The target is an Asp23/Gls24 family envelope stress response protein from Corynebacterium.

Target sequence: MSTPRPSGLPNLPSYESAQALAEKILGIDGVAELRGGRFGEVALLYPRHKVIGLRLDDAQGHQTLEVNVAAYYGYSLTDLAQSIVAAVTDSGLCDAASIDVVVSDVVKLTQL

Starting nanobody binder, numbered sequentially along the chain: QVQLQESGGGLVQPGGSLRLSCAASGFAFSDHAMYWVRQAPEKGLEWVSTIFSITGNTYYKDSVKGRFTVSRDNAKNTLYLQMNSLKPEDAAQYYCAKADGNYYFRGLDPGYFAYRGQGTQVTVSS

Folding the sequences together gives this model.
């Protein structure tokens, strides 16, 4: 039973596409979670849903997709960012030049 | 309203197997990642396993990898946990869980698990 998907924002992906991308990003070794920013401002918004950790930013006439993550300690952040960019470009949502990867936290894996 | 109902627990000997089920209703089950968590007496909630809705990717706590398998049937709104080679430390009340909203994480922080059922008890004894 699907929910209505918004069509009012330019370049907003479908809710299903945004979900698939979020899940794909979390499959990347070293990504712990998607983060919504200090105030929950990093999200794609739909009428009855949101996808935390992805945001369309339209600064100075250039749209970018922000991907905000917490990374596990011990991973190369440069390699991680490149893997995230590849995942987004493979999804077809935007070009690599339009992707802004933010690693907003580094966390340890809890063993218990 | 979100409803989650676990079943399939019971008493089993070490090395035995159980299959847990979780019937879900009141939300679009196929749109949500689902989680198994557990709680032993006098202990906090512990994440066990995650299965994503679109990719189907699965994740497990290190101590259960290779022994437990999470799966889902979106047509039946049902989540499963196959538990093999059970150990005494696996004894706990098991819950299926759903996060509030669309947070995406591997399931390491139990603070994200806003919705759980009443649970089903797994007891492992000789």
């Amino acid at each position: 039973m699907s929910t209505p998907r918004p069509s009012g924002l330019p370049n907003l992906p479908s809710y299903e596409s945004a979900q698939a991308l979020a899940e794909k990003i979390l499959g990347i070794d070293g990504v712990a979670e998607l983060r919504g920013g200090r105030f929950g401002e990093v999200a794609l918004l739909y009428p009855r849903h949101k996808v935390i950790g992805l945001r369309l930013d339209d600064a100075q006439g250039h749209q970018t997709l922000e991907v905000n993550v917490a990374a596990y300690y011990g991973y190369s952040l440069t390699d991680l960012a490149q893997s995230i960019v590849a995942a987004v470009t493979d999804s077809g949502l935007c070009d690599a030049a339009s992707i802004d990867v933010v690693v907003s936290d580094v966390v340890k894996l809890t063993q218990l | 309203q979100v409803q989650l109902q676990e079943s399939g627990g019971g008493l089993v000997q070490p090395g035995g197997s159980l299959r847990l089920s979780c019937a879900a209703s009141g939300f679009a089950f196929s749109d949500h990642a689902m989680y198994w968590v557990r709680q032993a007496p006098e202990k906090g909630l512990e994440w066990v396993s995650t299965i994503f809705s679109i990719t189907g990717n699965t994740y497990y706590k290190d101590s259960v990898k290779g022994r437990f398998t999470v799966s889902r049937d979106n047509a039946k709104n049902t989540l499963y946990l196959q538990m093999n080679s059970l150990k005494p430390e696996d004894a706990a009340q098991y819950y299926c869980a759903k996060a509030d909203g669309n947070y995406y994480f591997r399931g390491l922080d139990p603070g994200y698990f806003a919705y759980r059922g009443q649970g089903t008890q797994v007891t492992v004894s000789s």

Every structure and binding effect described here is computed, not measured.

Problem: The starting binder has no reliably modelled position on the target. What do I54L in its CDR2 loop and N102D in its CDR3 loop do?

Solution: Computed binding goes down. One substitution reshapes a hydrophobic side chain and the other adds negative charge, but placement stays uncertain and neither can be blamed alone.

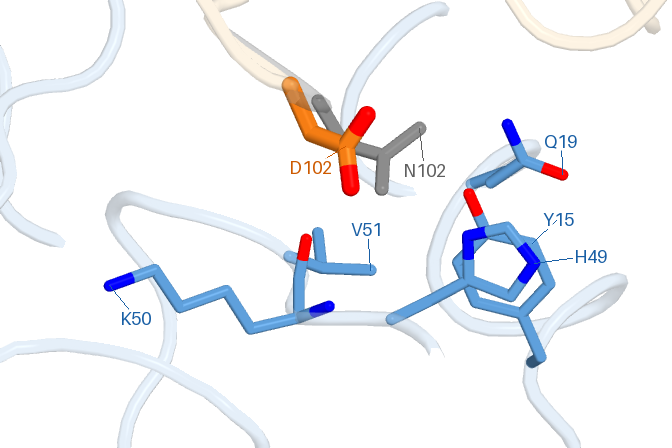
Binder N102D near target H49 and K50, with the old side chain gray, the new one orange and target residues blue. Here and below, any dashes link polar atoms that lie close in one sampled model; the description keeps to bonds found in a majority of the models.

Problem: R106I trades a positive CDR3 side chain, its partners unknown, for a branched hydrophobic one. How does the variant fare?

Solution: It underperforms in silico. Losing the charge may matter, though there are no dependable contacts to show why.

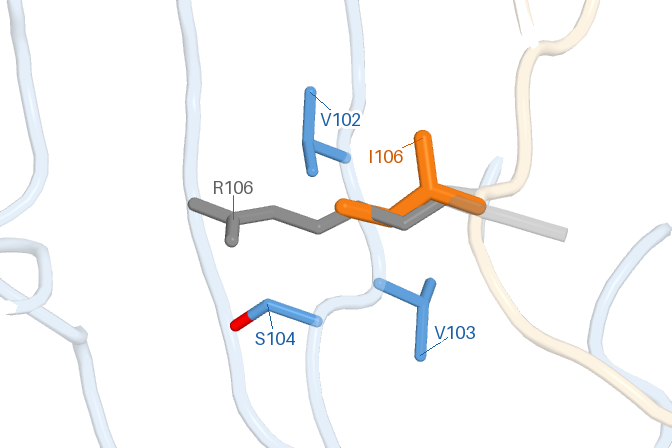
Binder R106I near target V102, V103 and S104, with the old binder overlaid on the new pose.

Problem: What if two binder aromatics become smaller and more polar, through F52N in CDR2 and Y104H in CDR3?

Solution: Predicted affinity falls. Reduced hydrophobic surface is a possible cause, but the interface remains unresolved.

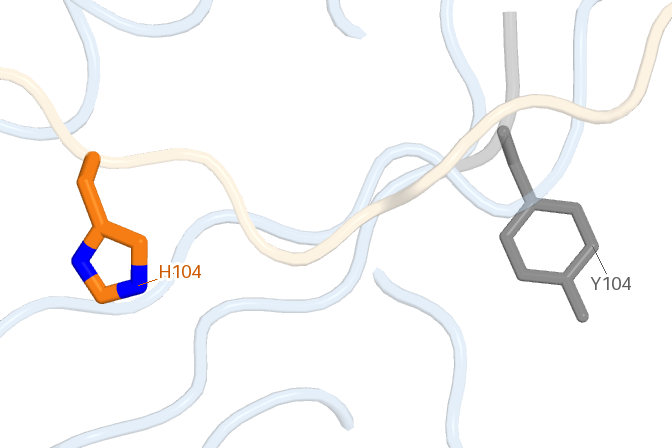
Binder Y104H, with the old binder overlaid on the new pose and no target residue close enough to draw.

Problem: In CDR2, S53K adds a long, positive side chain while I54A trims its neighbor to a methyl group. Which way does the prediction move?

Solution: The pair is disfavored by the calculation. The binder still finds no definite site, leaving the cause open.

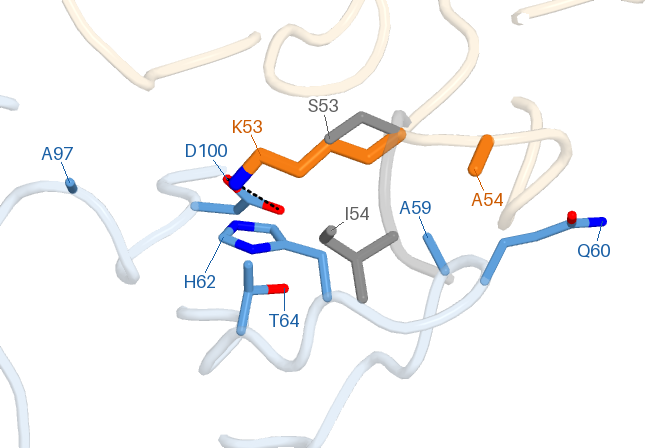
Binder S53K and I54A near target Q60, H62 and D100, with the old binder overlaid on the new pose.

Problem: Y103W enlarges one CDR3 ring, and Y112I replaces another with an aliphatic group. What follows?

Solution: Together they are predicted to weaken binding. Two hydroxyl groups disappear, but the model is too uncertain to say whether either has a partner.

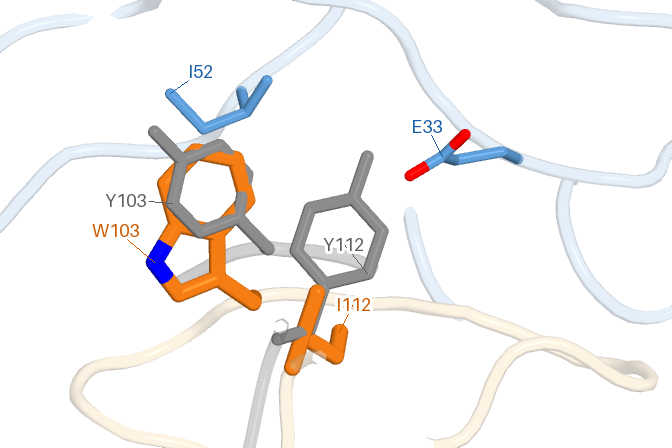
Binder Y103W and Y112I with target E33 and I52.

Problem: R106K keeps the positive charge in CDR3, carrying it on an amine instead of a guanidinium group. Does that matter?

Solution: Computed binding is essentially unchanged, and the parent sequence keeps R106. The contrast with isoleucine suggests a preference for a long, positive side chain, although placement is still doubtful.

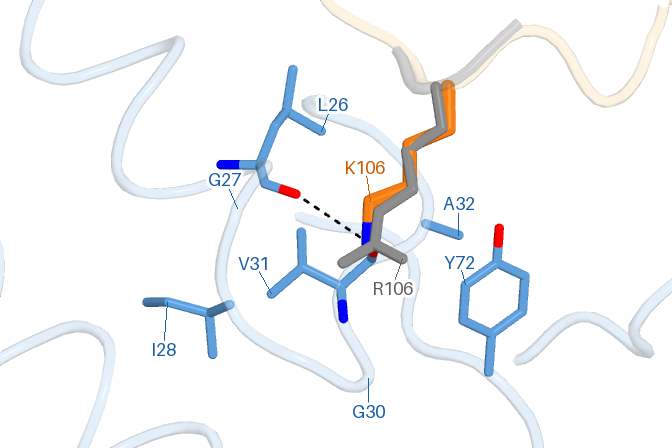
Binder R106K near target L26, G27 and Y72.

Problem: F52G removes a CDR2 side chain entirely, while N102D makes CDR3 more acidic. What is their joint effect?

Solution: Predicted affinity drops, again without a trustworthy interface. As with F52N, losing the ring could contribute, but a second substitution clouds both comparisons.

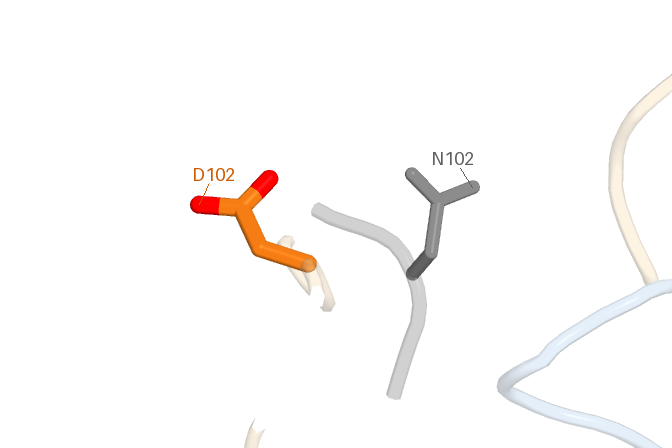
Binder N102D, with the old binder superimposed on the new pose and no target residue within drawing range.

Problem: How does CDR2 respond to two added positive charges, F52R and N57K?

Solution: The calculation disfavors this variant. No reliable contacts distinguish an effect of charge from the loss of the ring.

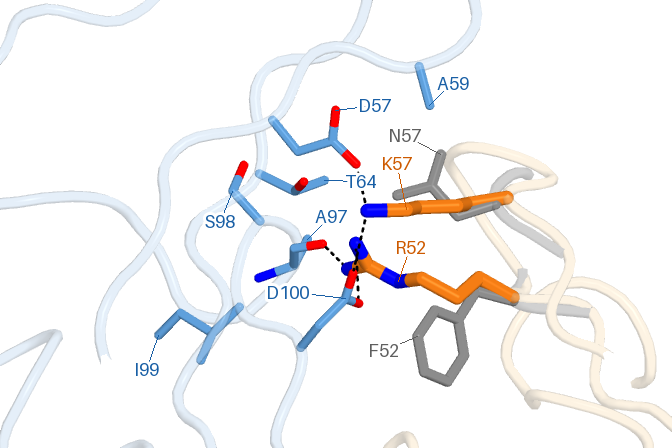
Binder F52R and N57K near target D57, T64 and D100, with the old binder overlaid on the new pose.

Problem: What happens when R106A cuts the CDR3 arginine back to a methyl group?

Solution: Computed binding goes down, so the starting binder remains the parent sequence. The geometry is unsettled, but alanine, isoleucine and lysine together point to a role for positive charge here.

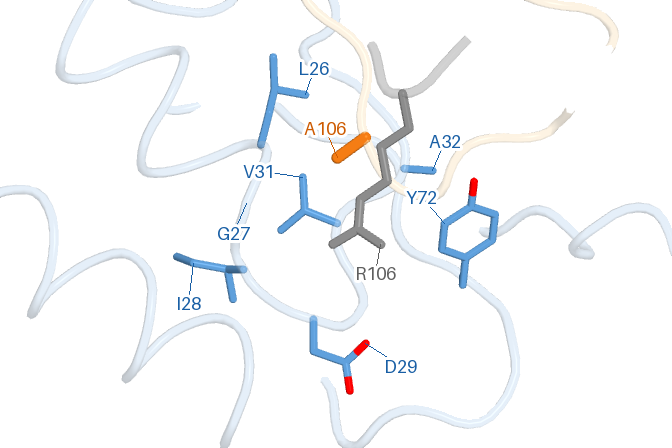
Binder R106A near target G27, D29 and Y72.

Problem: Y104L replaces a CDR3 tyrosine, which has no established partner, with a smaller aliphatic residue. What is the result?

Solution: Predicted affinity rises, and this variant becomes the parent sequence. The binder now takes a well-defined position, with its L104 against A22 and L26 on a target helix. Leucine probably fits this small hydrophobic patch better than a bulky ring with a polar tip.

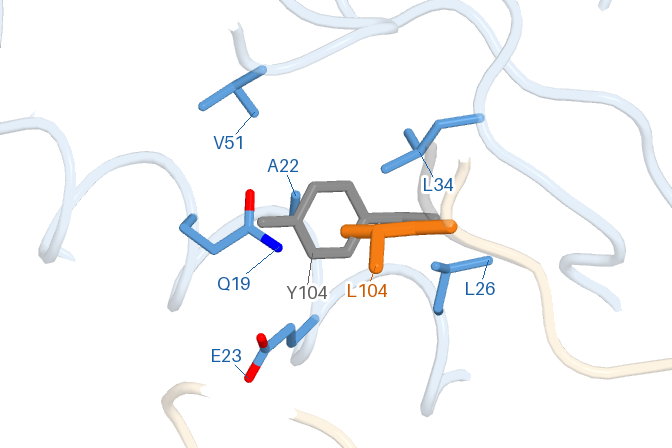
Binder Y104L near target A22, E23 and L26.

Problem: Binder N102 only grazes target K50 and I52, while binder L104 rests on target A22 and L26. What do N102D and L104I do here?

Solution: The variant outperforms the parent sequence in silico, and both substitutions carry forward. D102 settles against target K50, plausibly helped by their opposite charges, and I104 adds target E23 to the leucine's contacts. Binder F105 and P110 lose their packing with target E33 and L112, respectively. Neither substitution earns sole credit, and the earlier N102D variants had different companions and no defined interface.

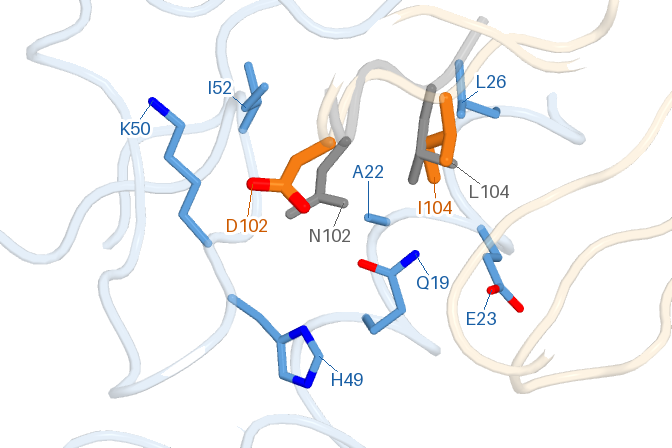
Binder N102D and L104I with target A22, E23, L26 and K50.

Problem: Binder I104 touches target A22, E23 and L26. Binder R106 hydrogen-bonds to the target's G27 backbone and forms a salt bridge with its D29. How do I104F and R106S fare?

Solution: Computed binding falls sharply. F104 lies against target Q19, A22 and L26, while S106 contacts target A32 and hydrogen-bonds to its backbone and to target Y72. These bonds apparently cannot offset the lost salt bridge, the bulkier ring, or both. Either reading agrees with earlier variants at these positions.

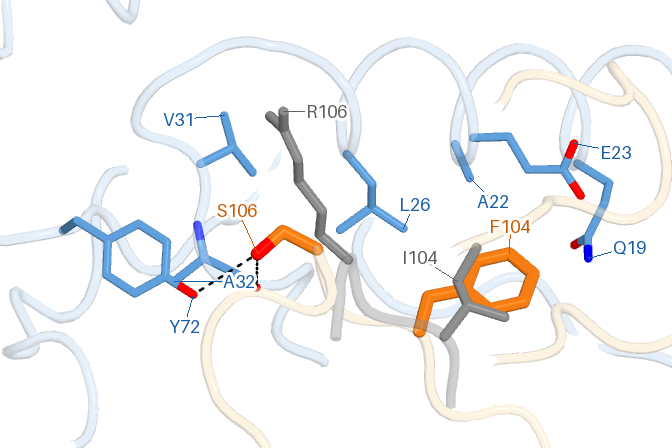
Binder I104F and R106S with target A22, L26, A32 and Y72.

Problem: In CDR3, F105 only brushes target L26, A32 and E33, while L108 leans on target Y72 and L109. What comes of making both polar, with F105S and L108N?

Solution: The pair is predicted to strengthen binding and joins the parent sequence. S105 just reaches target L26, N108 skims target Y72 and T110, and binder Y103 loses its packing with target I52. These sparser contacts do not explain the gain. Perhaps the loop sits more comfortably with less hydrophobic bulk.

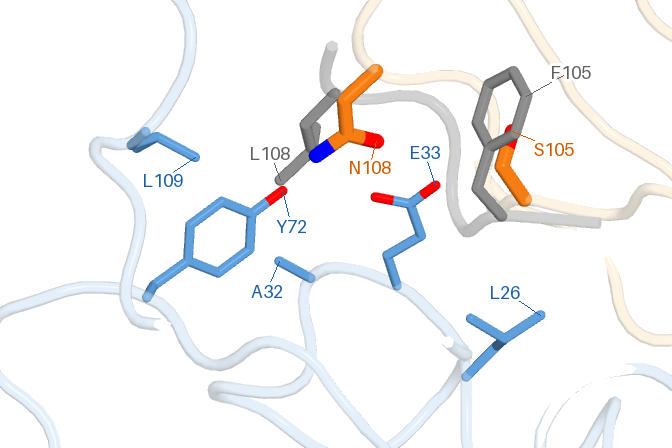
Binder F105S and L108N with target L26, E33, Y72 and L109.

Problem: D109 in the binder's CDR3 has no consistent target partner. What does reversing its charge with D109R do?

Solution: Predicted affinity holds about level, and the parent sequence keeps D109. R109 lies against target E33 and forms a salt bridge with it, but also approaches the positive target R35. Attraction and repulsion may roughly cancel.

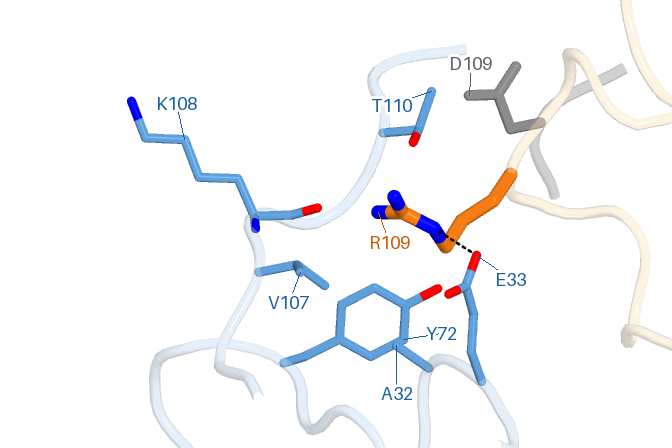
Binder D109R near target E33, Y72 and K108.

Problem: F52 in CDR2 lies against the target helix at E23 and L26. What happens with F52L, which keeps the position hydrophobic?

Solution: The calculation strongly disfavors it. L52 touches the same two residues, binder Y59 gains a hydrogen bond to the target's G27 backbone, and binder Y103 shifts its packing from target E33 to I52. The broad ring probably covers the helix in a way leucine cannot, which also fits the earlier variants lacking F52.

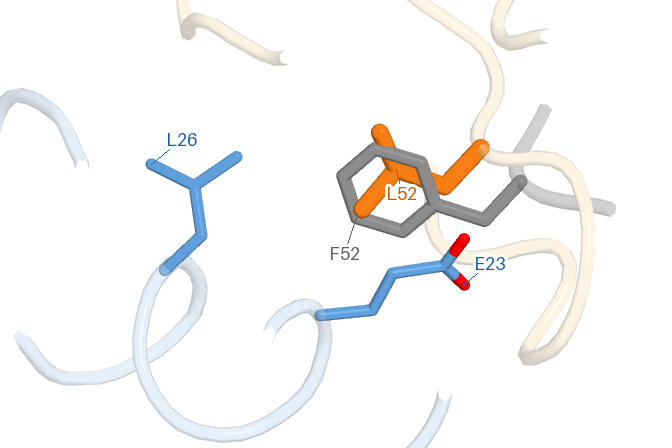
Binder F52L beside target E23 and L26.

Problem: Binder F52 rests on target E23 and L26, and binder N108 lightly contacts target Y72 and T110. What if F52L comes with N108R?

Solution: Predicted affinity falls steeply. L52 keeps the same partners, R108 only grazes target Y72 and K108, and the binder shifts position. CDR3 gains packing with target E33, L34 and I52, but binder T55 loses target A20 and K24, and binder D102 loses target H49. Since F52L is costly alone, the arginine's own effect is unclear.

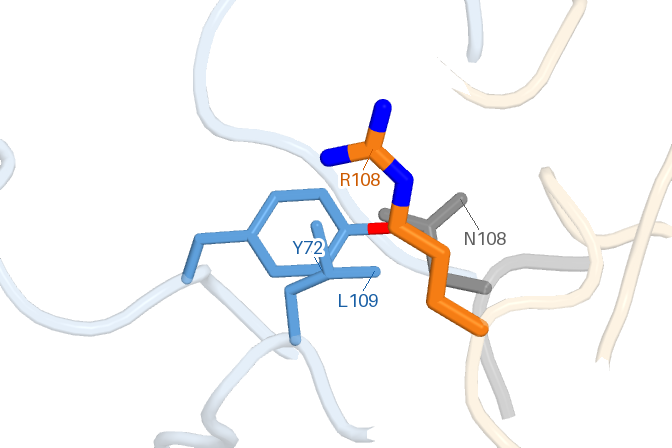
Binder N108R near target Y72 and L109, with the old binder overlaid on the new pose.

Problem: Suppose F52L, at the contact with target E23 and L26, is paired with D109F, at a binder position lacking a steady partner. How does that compare?

Solution: It underperforms by a wide margin in silico. L52 retains both neighbors, and F109 finds no lasting contact. Other CDR3 residues gain contacts with target I28, E33 and L34, while binder T55 and D102 part from target K24 and H49, respectively. The missing F52 ring may be explanation enough.

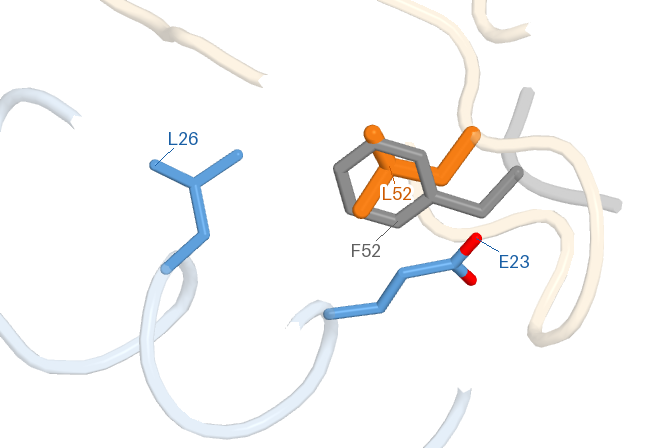
Binder F52L with target E23 and L26.

Problem: Binder D102 sits against H49 and K50 on a target strand and hydrogen-bonds to the K50 backbone. What does the larger, neutral side chain of D102Y do?

Solution: It is predicted to weaken binding greatly. Y102 still touches both residues, but bonds to the target's R48 backbone instead. Despite some new contacts elsewhere in CDR3, binder Y103 loses its hydrogen bond and packing with target E33. A short acid probably suits this basic stretch and helps keep Y103 aligned.

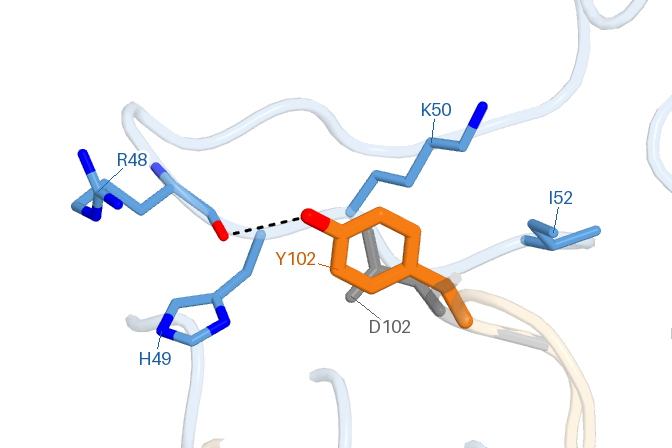
Binder D102Y near target R48, H49, K50 and I52.

Problem: In CDR2, G56 has only glancing contact with target E23, and Y59 lies over target G27. What is the effect of G56S with Y59G?

Solution: Computed binding goes down substantially, and the parent sequence stands. S56 remains marginal, and G59 has no steady partner. Binder D109 gains a hydrogen bond to target T110, but binder D31 and D102 lose interactions with target H49, as does binder T55 with target K24. Removing the ring may uncover the helix, or moving a flexible glycine may reshape the loop; this variant cannot separate the two.

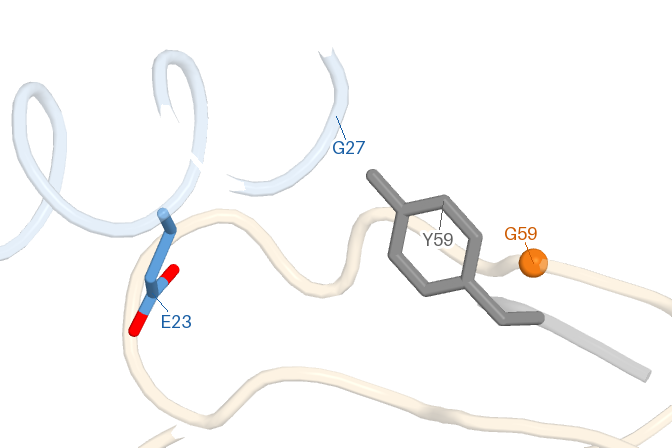
Binder Y59G near target E23 and G27.

The best design overall carries N102D, Y104I, F105S and L108N, and far outperforms the starting binder in silico, with a confidently modelled interface.

Final sequence: QVQLQESGGGLVQPGGSLRLSCAASGFAFSDHAMYWVRQAPEKGLEWVSTIFSITGNTYYKDSVKGRFTVSRDNAKNTLYLQMNSLKPEDAAQYYCAKADGDYISRGNDPGYFAYRGQGTQVTVSS

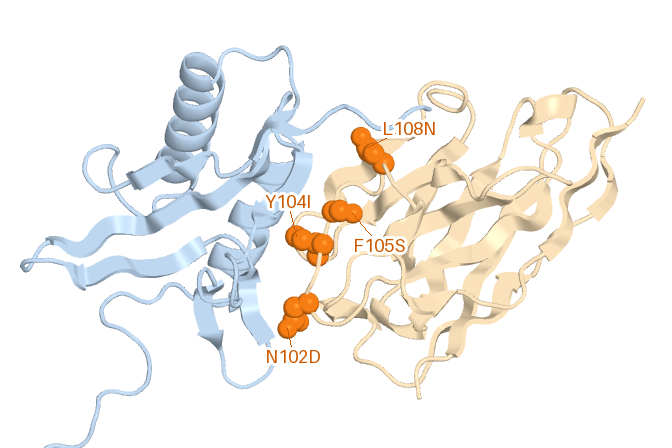
The whole final complex, with the target pale blue, the binder pale orange and side chains that differ from the start as orange spheres.

The predictions favor a binder that covers the target's helical face from E16 to G27 while reaching the nearby strands. On the helix, they favor an aromatic ring at binder position 52, against target E23 and L26, and a branched aliphatic residue at 104, against target A22 and L26. Binder S53, I54 and T55 surround target E23 with backbone and hydroxyl hydrogen bonds, and binder Y59 covers target G27, though none of these is tested alone. Binder position 106 appears to want a long, positive side chain; its arginine ends up bonding to the target's L26 backbone.

On the strands, the predictions favor a small acid at binder position 102, beside target H49 and K50, accompanied by hydrogen bonds from binder D31 to target H49 and from binder Y103 to target E33. At the margins, small polar residues at binder positions 105 and 108 are favored as a pair. The calculation argues against removing the ring at 52, neutralizing 106 or placing tyrosine at 102, and, less directly, against aromatic bulk at 104 and glycine at 59.